Designing a nanobody against a glyoxalase family protein

The target is a glyoxalase/bleomycin resistance protein/dioxygenase from Actinomycetes.

Target sequence: MTGRWPALFSGWRENVVMVTFKINLLVVYTADLDACGEFYGRLGLRFTRERHGSGPEHLAATLADGSVLELYPARSGVPTGRLRLGLTVDPGTTEPPLPPGCHVLQDPDGRTVDLQVGIR

Starting nanobody, numbered sequentially along the chain: QVQLQESGGGLVQAGGSLRLSCKASGISLKDYSTTWYRQAPGKERELVALISRSGYILTVDSVKGRFTISRDNVQNTVYLEMNNLKPEDTAVYYCNARELYFSTQYWGQGTQVTVSS

Structure prediction before any mutation:
Amino acid sequence: MTGRWPALFSGWRENVVMVTFKINLLVVYTADLDACGEFYGRLGLRFTRERHGSGPEHLAATLADGSVLELYPARSGVPTGRLRLGLTVDPGTTEPPLPPGCHVLQDPDGRTVDLQVGIR
Amino acid sequence: QVQLQESGGGLVQAGGSLRLSCKASGISLKDYSTTWYRQAPGKERELVALISRSGYILTVDSVKGRFTISRDNVQNTVYLEMNNLKPEDTAVYYCNARELYFSTQYWGQGTQVTVSS
Repeated sequence: MTGRWPALFSGWRENVVMVTFKINLLVVYTADLDACGEFYGRLGLRFTRERHGSGPEHLAATLADGSVLELYPARSGVPTGRLRLGLTVDPGTTEPPLPPGCHVLQDPDGRTVDLQVGIR
Repeated sequence: QVQLQESGGGLVQAGGSLRLSCKASGISLKDYSTTWYRQAPGKERELVALISRSGYILTVDSVKGRFTISRDNVQNTVYLEMNNLKPEDTAVYYCNARELYFSTQYWGQGTQVTVSS
């Protein structure tokens, strides 16, 4: 039994890597801050209005995991390009209401939002 | 002190048109997101259309192409132009003005729209 034990013990194992990173901030630049504020706010995000120094007014929302989504006016008039966001919300959170399940939405700048509405 | 007053409701036959008005006093609607809601008997209140401060418009699919929301900043009035009315549009229509990022909001008392077949 000379060749089996050393090869099985020493040469083969599955590496399990836990991801220790978190996304803690996402900033989305928009051509119309009010329009995007309405869109994401109607999905259930609670924005606060912020302004830092002489910079532009922007919106910030803290998600359930403590990460922050910010909406900024595009400085050159060029919004954030192609971006696809996956979001999960509880049932009854959106206005107008969406049924439980997966929904593919477009924000006012044309970005895709994959919205998962929870199942009761 | 702050008041939203709806007008323009009434009885109309199917296929007809009405124009609702929401006139504000005590606030300037240009600084608010203004929304028309409706509530039919025995149903939950539902969003119909909104216009943001910037003029962004959201209209629900059931009325898209038939209803148009607009704002006149000189008259401090938001309108809902309703065309090709159907019996299922029968409801009390409410005007709501909301600061987008604060809890402050105001409601009108509503105007009845009745569409007969």

All structures here are computed, so every effect on binding is a prediction and none is a measurement.

1. What does Y101F do in the binder's CDR3, where Tyr101 rests against the target's Phe47, Arg49 and Leu59? Predicted binding is improved, and this becomes the working design. Phe101 lies against the target's Gly41, Arg42 and Glu95, while the binder's Leu100 reaches Leu59 and its Phe102 reaches Gly44 and Leu45. Removing the hydroxyl seems to let the loop settle differently, outweighing losses that include the salt bridge from the binder's Arg98 to Glu38.

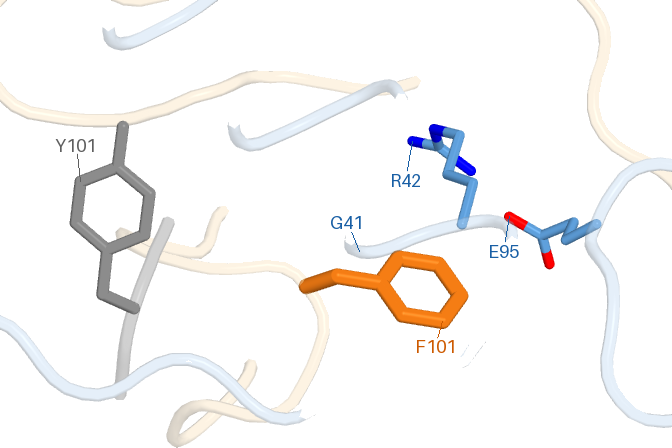
Y101F near the target's Gly41, Arg42 and Glu95, with the old side chain gray, the new one orange and target residues blue. The close-ups each come from a single predicted structure, whose polar contacts are dashed; the text goes by what most predictions agree on, which may be fewer bonds.

2. How does Y56L fare in CDR2, where the binder's Tyr56 touches the target's Ala35 and Pro108? Predicted affinity is much lower, and Tyr56 stays. No reliable binding arrangement emerges. Leucine may be too small to cover these nonpolar residues as a flat ring does.

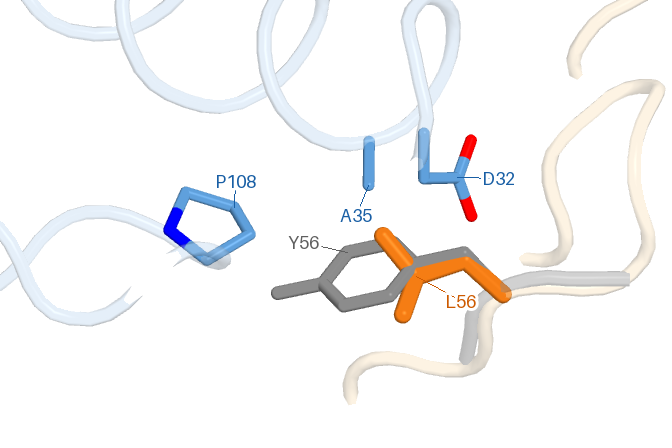
Y56L laid onto the earlier pose, with the target's Asp32, Ala35 and Pro108.

3. What follows from L50D/R53G in CDR2? The binder's Leu50 lies against the target's Glu38 and Arg42, and its Arg53 forms a salt bridge with Asp34, close to the like-charged Arg49. The pair is strongly disfavored by the calculation and is dropped. The complex cannot be modeled with confidence. Either an acid beside Glu38 or the missing salt bridge could be responsible.

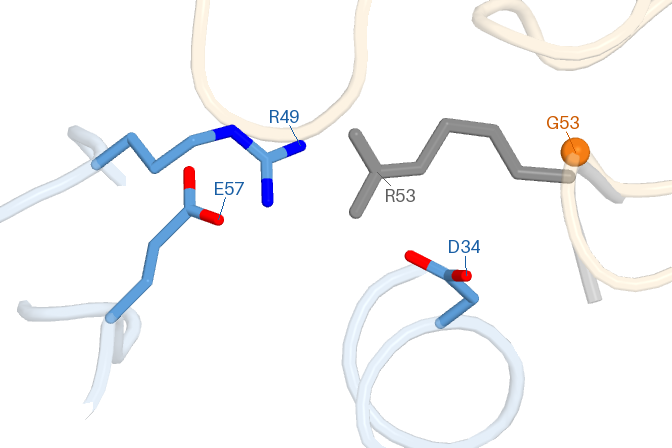
R53G laid onto the earlier pose, with the target's Asp34, Arg49 and Glu57.

4. What happens with F102P, at a CDR3 ring that lies along the target's Gly44, Leu45 and Arg46? The predicted effect is negative, so Phe102 remains. Pro102 makes no lasting contact, and the binder's Leu100 moves from Leu59 to Gly37 and Glu38. The ring probably holds CDR3 against this target loop.

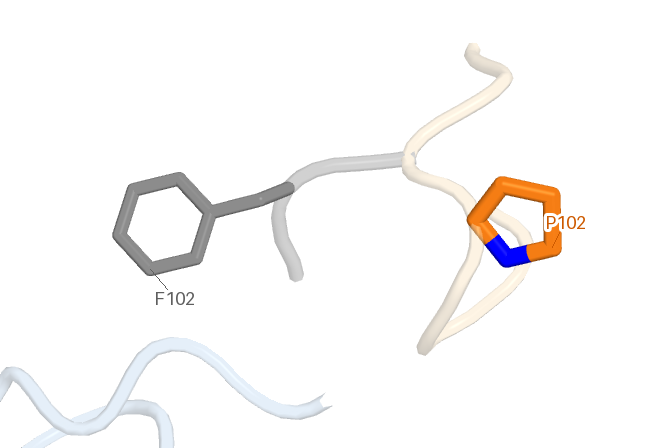
F102P, with no target residue close enough to be drawn.

5. What is the effect of S33Y in CDR1, where the binder's Ser33 hydrogen bonds to the target's Glu38? The replacement is predicted to be very harmful and is set aside. Tyr33 touches Asp34 and bonds to its backbone, but the binder shifts, losing the hydrogen bonds from its Tyr37 to Glu95 and its Ser54 to Asp32. The ring appears too bulky for the original fit.

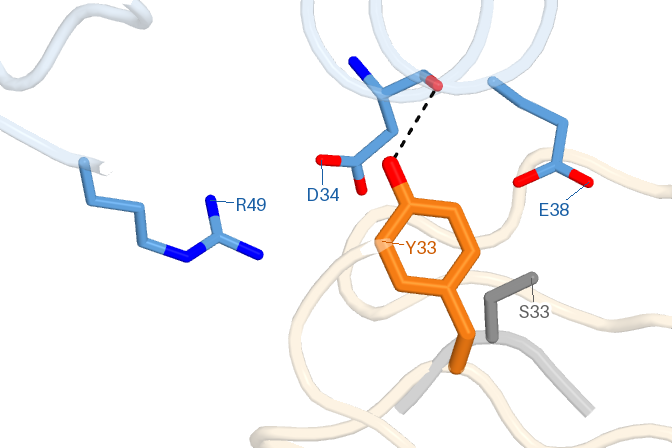
S33Y with the target's Asp34, Glu38 and Arg49.

6. How does R53N alone affect the binder, given that Arg53 pairs with the target's Asp34? Predicted binding is sharply reduced, and Arg53 is retained. The model finds no dependable placement. Short, neutral asparagine cannot form the salt bridge, which seems to matter more than any repulsion from the target's Arg49.

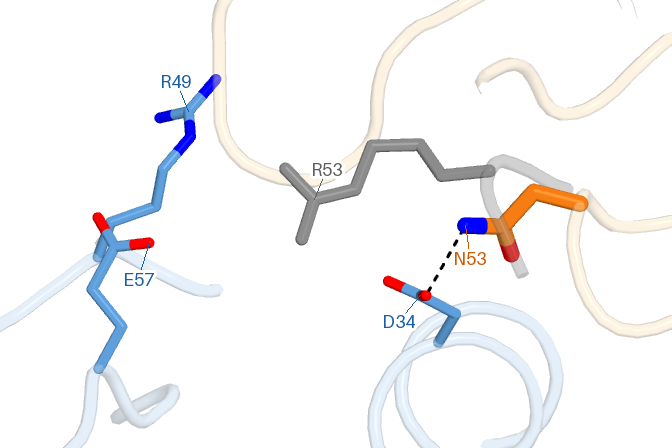
R53N with the target's Asp34, Arg49 and Glu57.

7. What comes of S52Y/F102Y? The binder's Ser52, in CDR2, only grazes the target's Asp34, while its Phe102 covers Gly44, Leu45 and Arg46. The predicted effect is strongly negative, and neither replacement is kept. With no trustworthy pose to inspect, crowding at position 52 is plausible, but the added hydroxyl at 102 could also contribute.

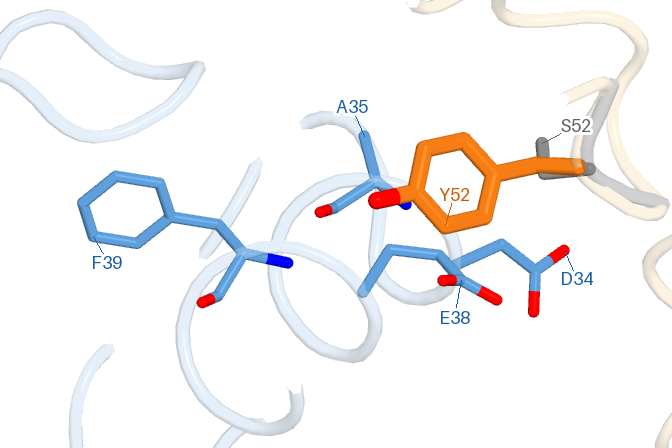
S52Y laid onto the earlier pose, with the target's Asp34, Ala35, Glu38 and Phe39.

8. What about S33E/S52F, replacing the binder serines that bond to the target's Glu38 and brush its Asp34? Predicted affinity is far lower, so both serines stay. The binder's position becomes uncertain. Glu33 would bring negative charge to an acidic helix face, and Phe52 may lack room, though their effects cannot be separated.

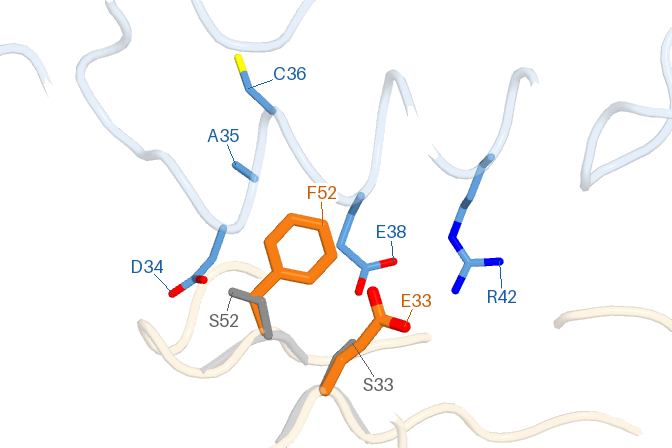
S33E/S52F laid onto the earlier pose, with the target's Asp34, Ala35, Cys36, Glu38 and Arg42.

9. Where does S28I/Y56W lead? The binder's Ser28, in CDR1, has no regular partner, and its Tyr56 touches the target's Ala35 and Pro108. The pair is favored by the calculation, and both replacements enter the working design. Trp56 keeps those contacts and adds Glu38. The binder's Thr35 and Leu47 engage Arg42, and its Val60 meets Pro96, though a backbone hydrogen bond between its Ser54 and Asp34 is lost. The broader ring is the likelier cause, since Ile28 stays off the target, but neither is tested alone.

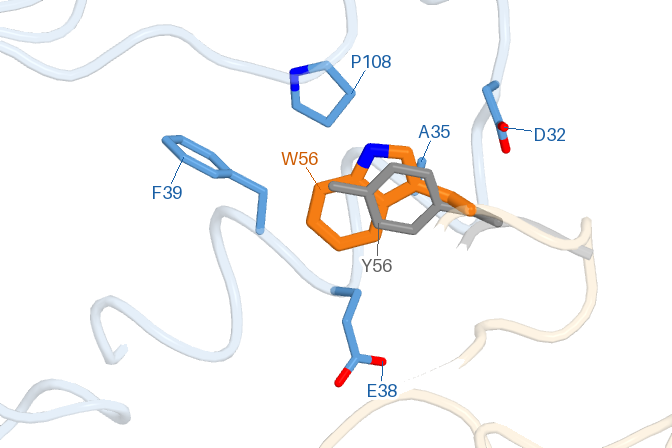
Y56W with the target's Asp32, Ala35, Glu38, Phe39 and Pro108.

10. What does T35G/R53K do, when the binder's Thr35 hydrogen bonds to the target's Arg42 and its Arg53 pairs with Asp34? Predicted binding is reduced, and the working design stands. Gly35 loses the bond, although the binder's Tyr37 gains one to Arg42. Lys53 still touches Asp34 and remains near Arg49, but forms no salt bridge. Either loss could explain the result.

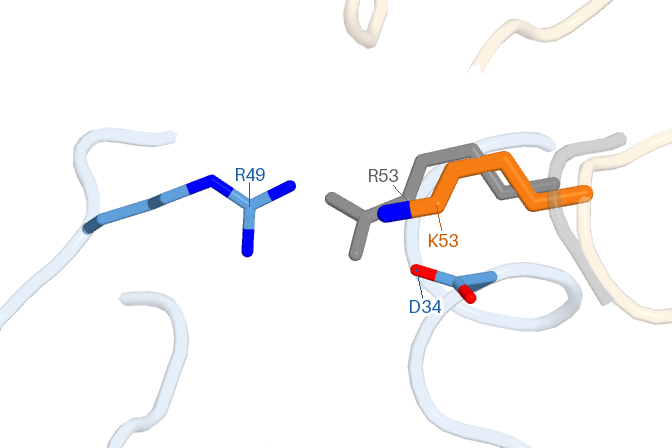
R53K with the target's Asp34 and Arg49.

11. How does S54Y turn out in CDR2, where the binder's Ser54 hydrogen bonds to the target's Asp32? It is heavily disfavored by the calculation and is discarded. No convincing complex is obtained. Tyrosine carries its hydroxyl much farther from the backbone, so it probably cannot reproduce serine's close approach.

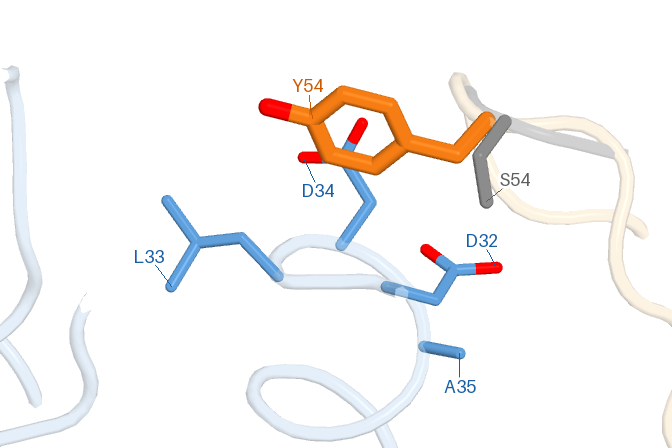
S54Y laid onto the earlier pose, with the target's Asp32, Leu33, Asp34 and Ala35.

12. What results from L50W, at the binder leucine lying against the target's Glu38 and Arg42? Predicted affinity is much lower, and Leu50 stays. Trp50 keeps both partners, adds Phe39 and hydrogen bonds to Glu38. However, the binder's Leu47 loses Arg42 and Glu95, and its Trp56 loses Glu38. The large ring seems to gain its contacts at its neighbors' expense.

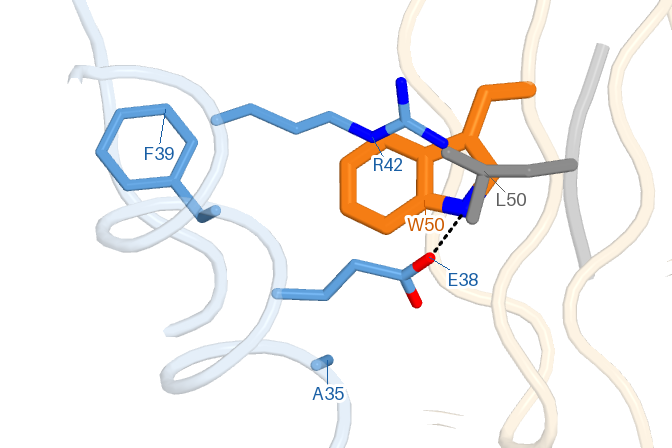
L50W with the target's Ala35, Glu38, Phe39 and Arg42.

13. What does F101V change in CDR3? In the current model, the binder's Phe101 sits against the target's Gly37, Phe47 and Leu59. The predicted effect is positive, and Val101 joins the working design. It nestles against Glu38, Gly41 and Arg42. The binder's Leu100 gains Thr48, and its Tyr37 bonds to Arg42 as its Leu47 leaves that residue. A compact nonpolar side chain may fit well where Gly41 leaves the helix surface open.

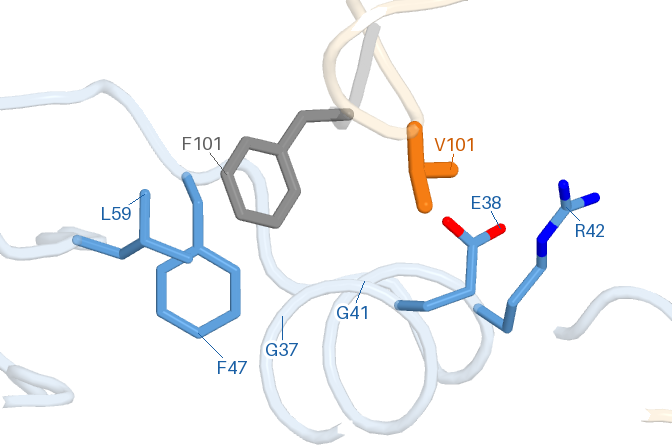
F101V with the target's Gly37, Glu38, Gly41, Arg42, Phe47 and Leu59.

14. How does L100D fare in CDR3, where the binder's Leu100 covers the target's Thr48, Arg49 and Leu59? It is predicted to be very harmful and is not adopted. Asp100 forms a salt bridge with Arg49 but gives up the packing, and the binder's Ser54 no longer presses on Asp34. An exposed charge pair apparently cannot make up for nonpolar contact with these strands.

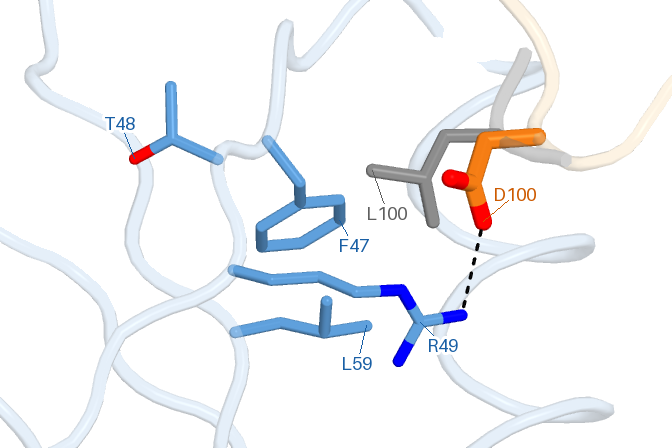
L100D with the target's Phe47, Thr48, Arg49 and Leu59.

15. And L100N, at the same binder leucine on the target's Thr48, Arg49 and Leu59? Predicted binding is again greatly reduced, leaving Leu100 in place. Asn100 makes only glancing contact with Arg49. Because a neutral polar residue also fares poorly, lost hydrophobic packing explains both results better than charge does.

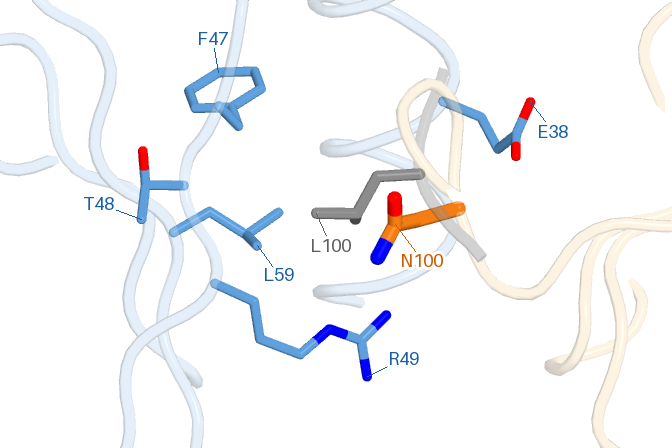
L100N with the target's Glu38, Phe47, Thr48, Arg49 and Leu59.

16. What follows from F102L, where the binder's ring meets the target's Gly44, Leu45 and Arg46? Predicted affinity is lower, so Phe102 is kept. Leu102 finds no stable partner, and the binder's Val101 slips from Glu38 and Gly41 toward Thr48, although its Arg98 regains the salt bridge to Glu38. As with proline, nonpolar character seems insufficient without the ring's reach and flat face.

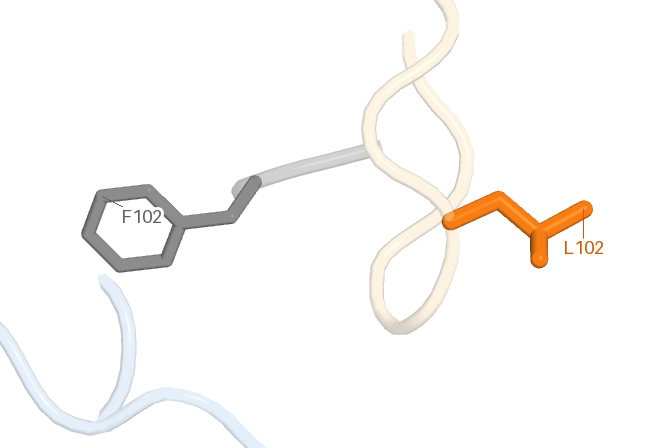
F102L, with no target residue near enough to be shown.

17. What is the effect of V101Y/F102G? The binder's Val101 touches the target's Glu38, Gly41 and Arg42, and its Phe102 lies along Gly44, Leu45 and Arg46. The calculation disfavors the pair, and the working design is unaltered. Tyr101 returns to Arg49 and Leu59 and hydrogen bonds to Asp34, while Gly102 holds nothing. The binder's Leu100 leaves Thr48 and Leu59, and its Thr35 loses Arg42. Both replacements may contribute to this rearrangement.

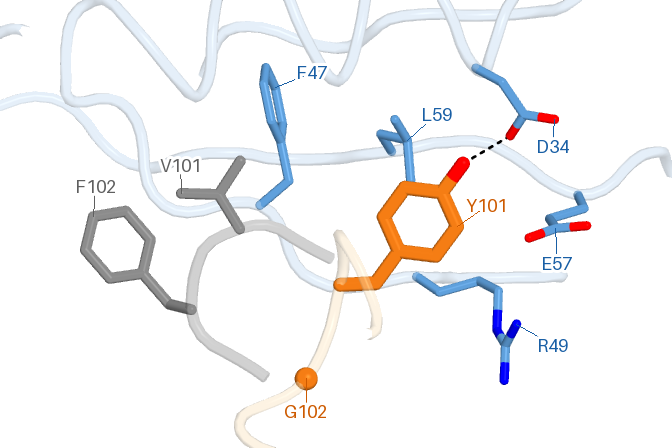
V101Y/F102G with the target's Asp34, Phe47, Arg49, Glu57 and Leu59.

18. What happens with R98E/L100E in CDR3? The binder's Arg98 is near the target's like-charged Arg42, and its Leu100 covers Thr48, Arg49 and Leu59. The predicted effect is strongly negative, and both replacements are dropped. No credible pose is found. Losing leucine may be enough, as with the other polar residues at 100, so the effect of Glu98 remains unknown.

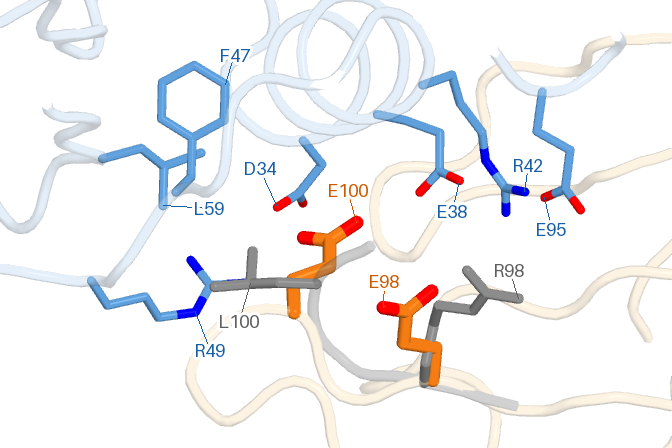
R98E/L100E laid onto the earlier pose, with the target's Asp34, Glu38, Arg42, Phe47, Arg49, Leu59 and Glu95.

19. How does S54R fare, given that the binder's Ser54 bonds to the target's Asp32 and touches Asp34? Predicted affinity is far lower, and Ser54 stays. Arg54 forms a salt bridge with Asp34 but loses the bond to Asp32. Together with the tyrosine result, this suggests the site suits a small hydrogen-bonding residue, though the contacts do not fully explain so large a drop.

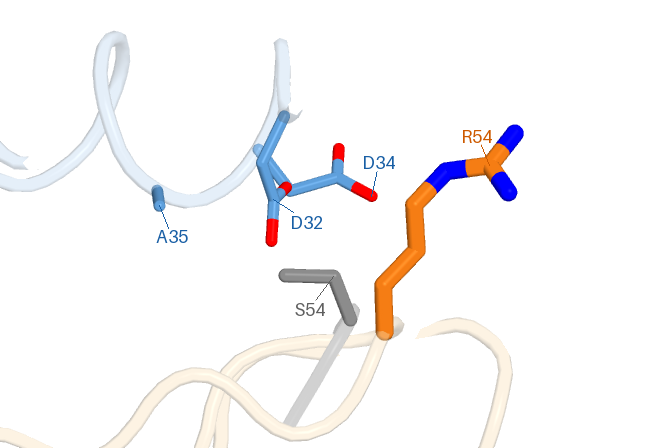
S54R with the target's Asp32, Asp34 and Ala35.

The best design overall comes from design 13 and carries S28I/Y56W/Y101V. Its modeled interface is confident, and its predicted affinity is much higher than that of the starting nanobody.

Final sequence: QVQLQESGGGLVQAGGSLRLSCKASGIILKDYSTTWYRQAPGKERELVALISRSGWILTVDSVKGRFTISRDNVQNTVYLEMNNLKPEDTAVYYCNARELVFSTQYWGQGTQVTVSS

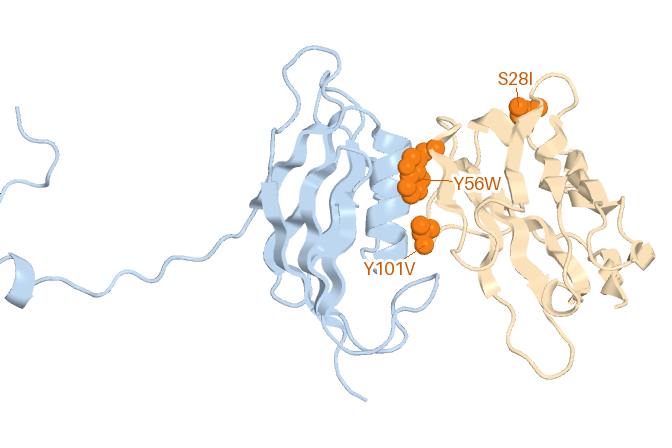
The final complex, with the target pale blue, the binder pale orange and side chains that differ from the start as orange spheres.

What does this target want from a binder? The predictions favor a close fit along its helix from Asp34 to Arg42. At the acidic end, they favor arginine at binder position 53 to pair with Asp34, and small serines at 33 and 54 to hydrogen bond with Glu38 and Asp32. Position 56 suits a broad aromatic ring over Ala35 and Pro108, and position 50 a moderate nonpolar residue such as leucine. The binder's Thr35 and Tyr37 supply hydrogen bonds to Arg42, with Tyr37 also reaching Glu95.

In CDR3, the predictions favor three distinct nonpolar shapes: leucine at 100 on the target's Thr48, Arg49 and Leu59, compact valine at 101 by Gly41, and phenylalanine at 102 along Gly44 to Arg46.

They disfavor bulky replacements at binder positions 33, 50 and 54, and possibly at 52, which is changed only in combinations. They also disfavor polar residues at 100 and loss of the arginine at 53 or the rings at 56 and 102. In these models, a new salt bridge or hydrogen bond does not pay when it displaces contacts already in place.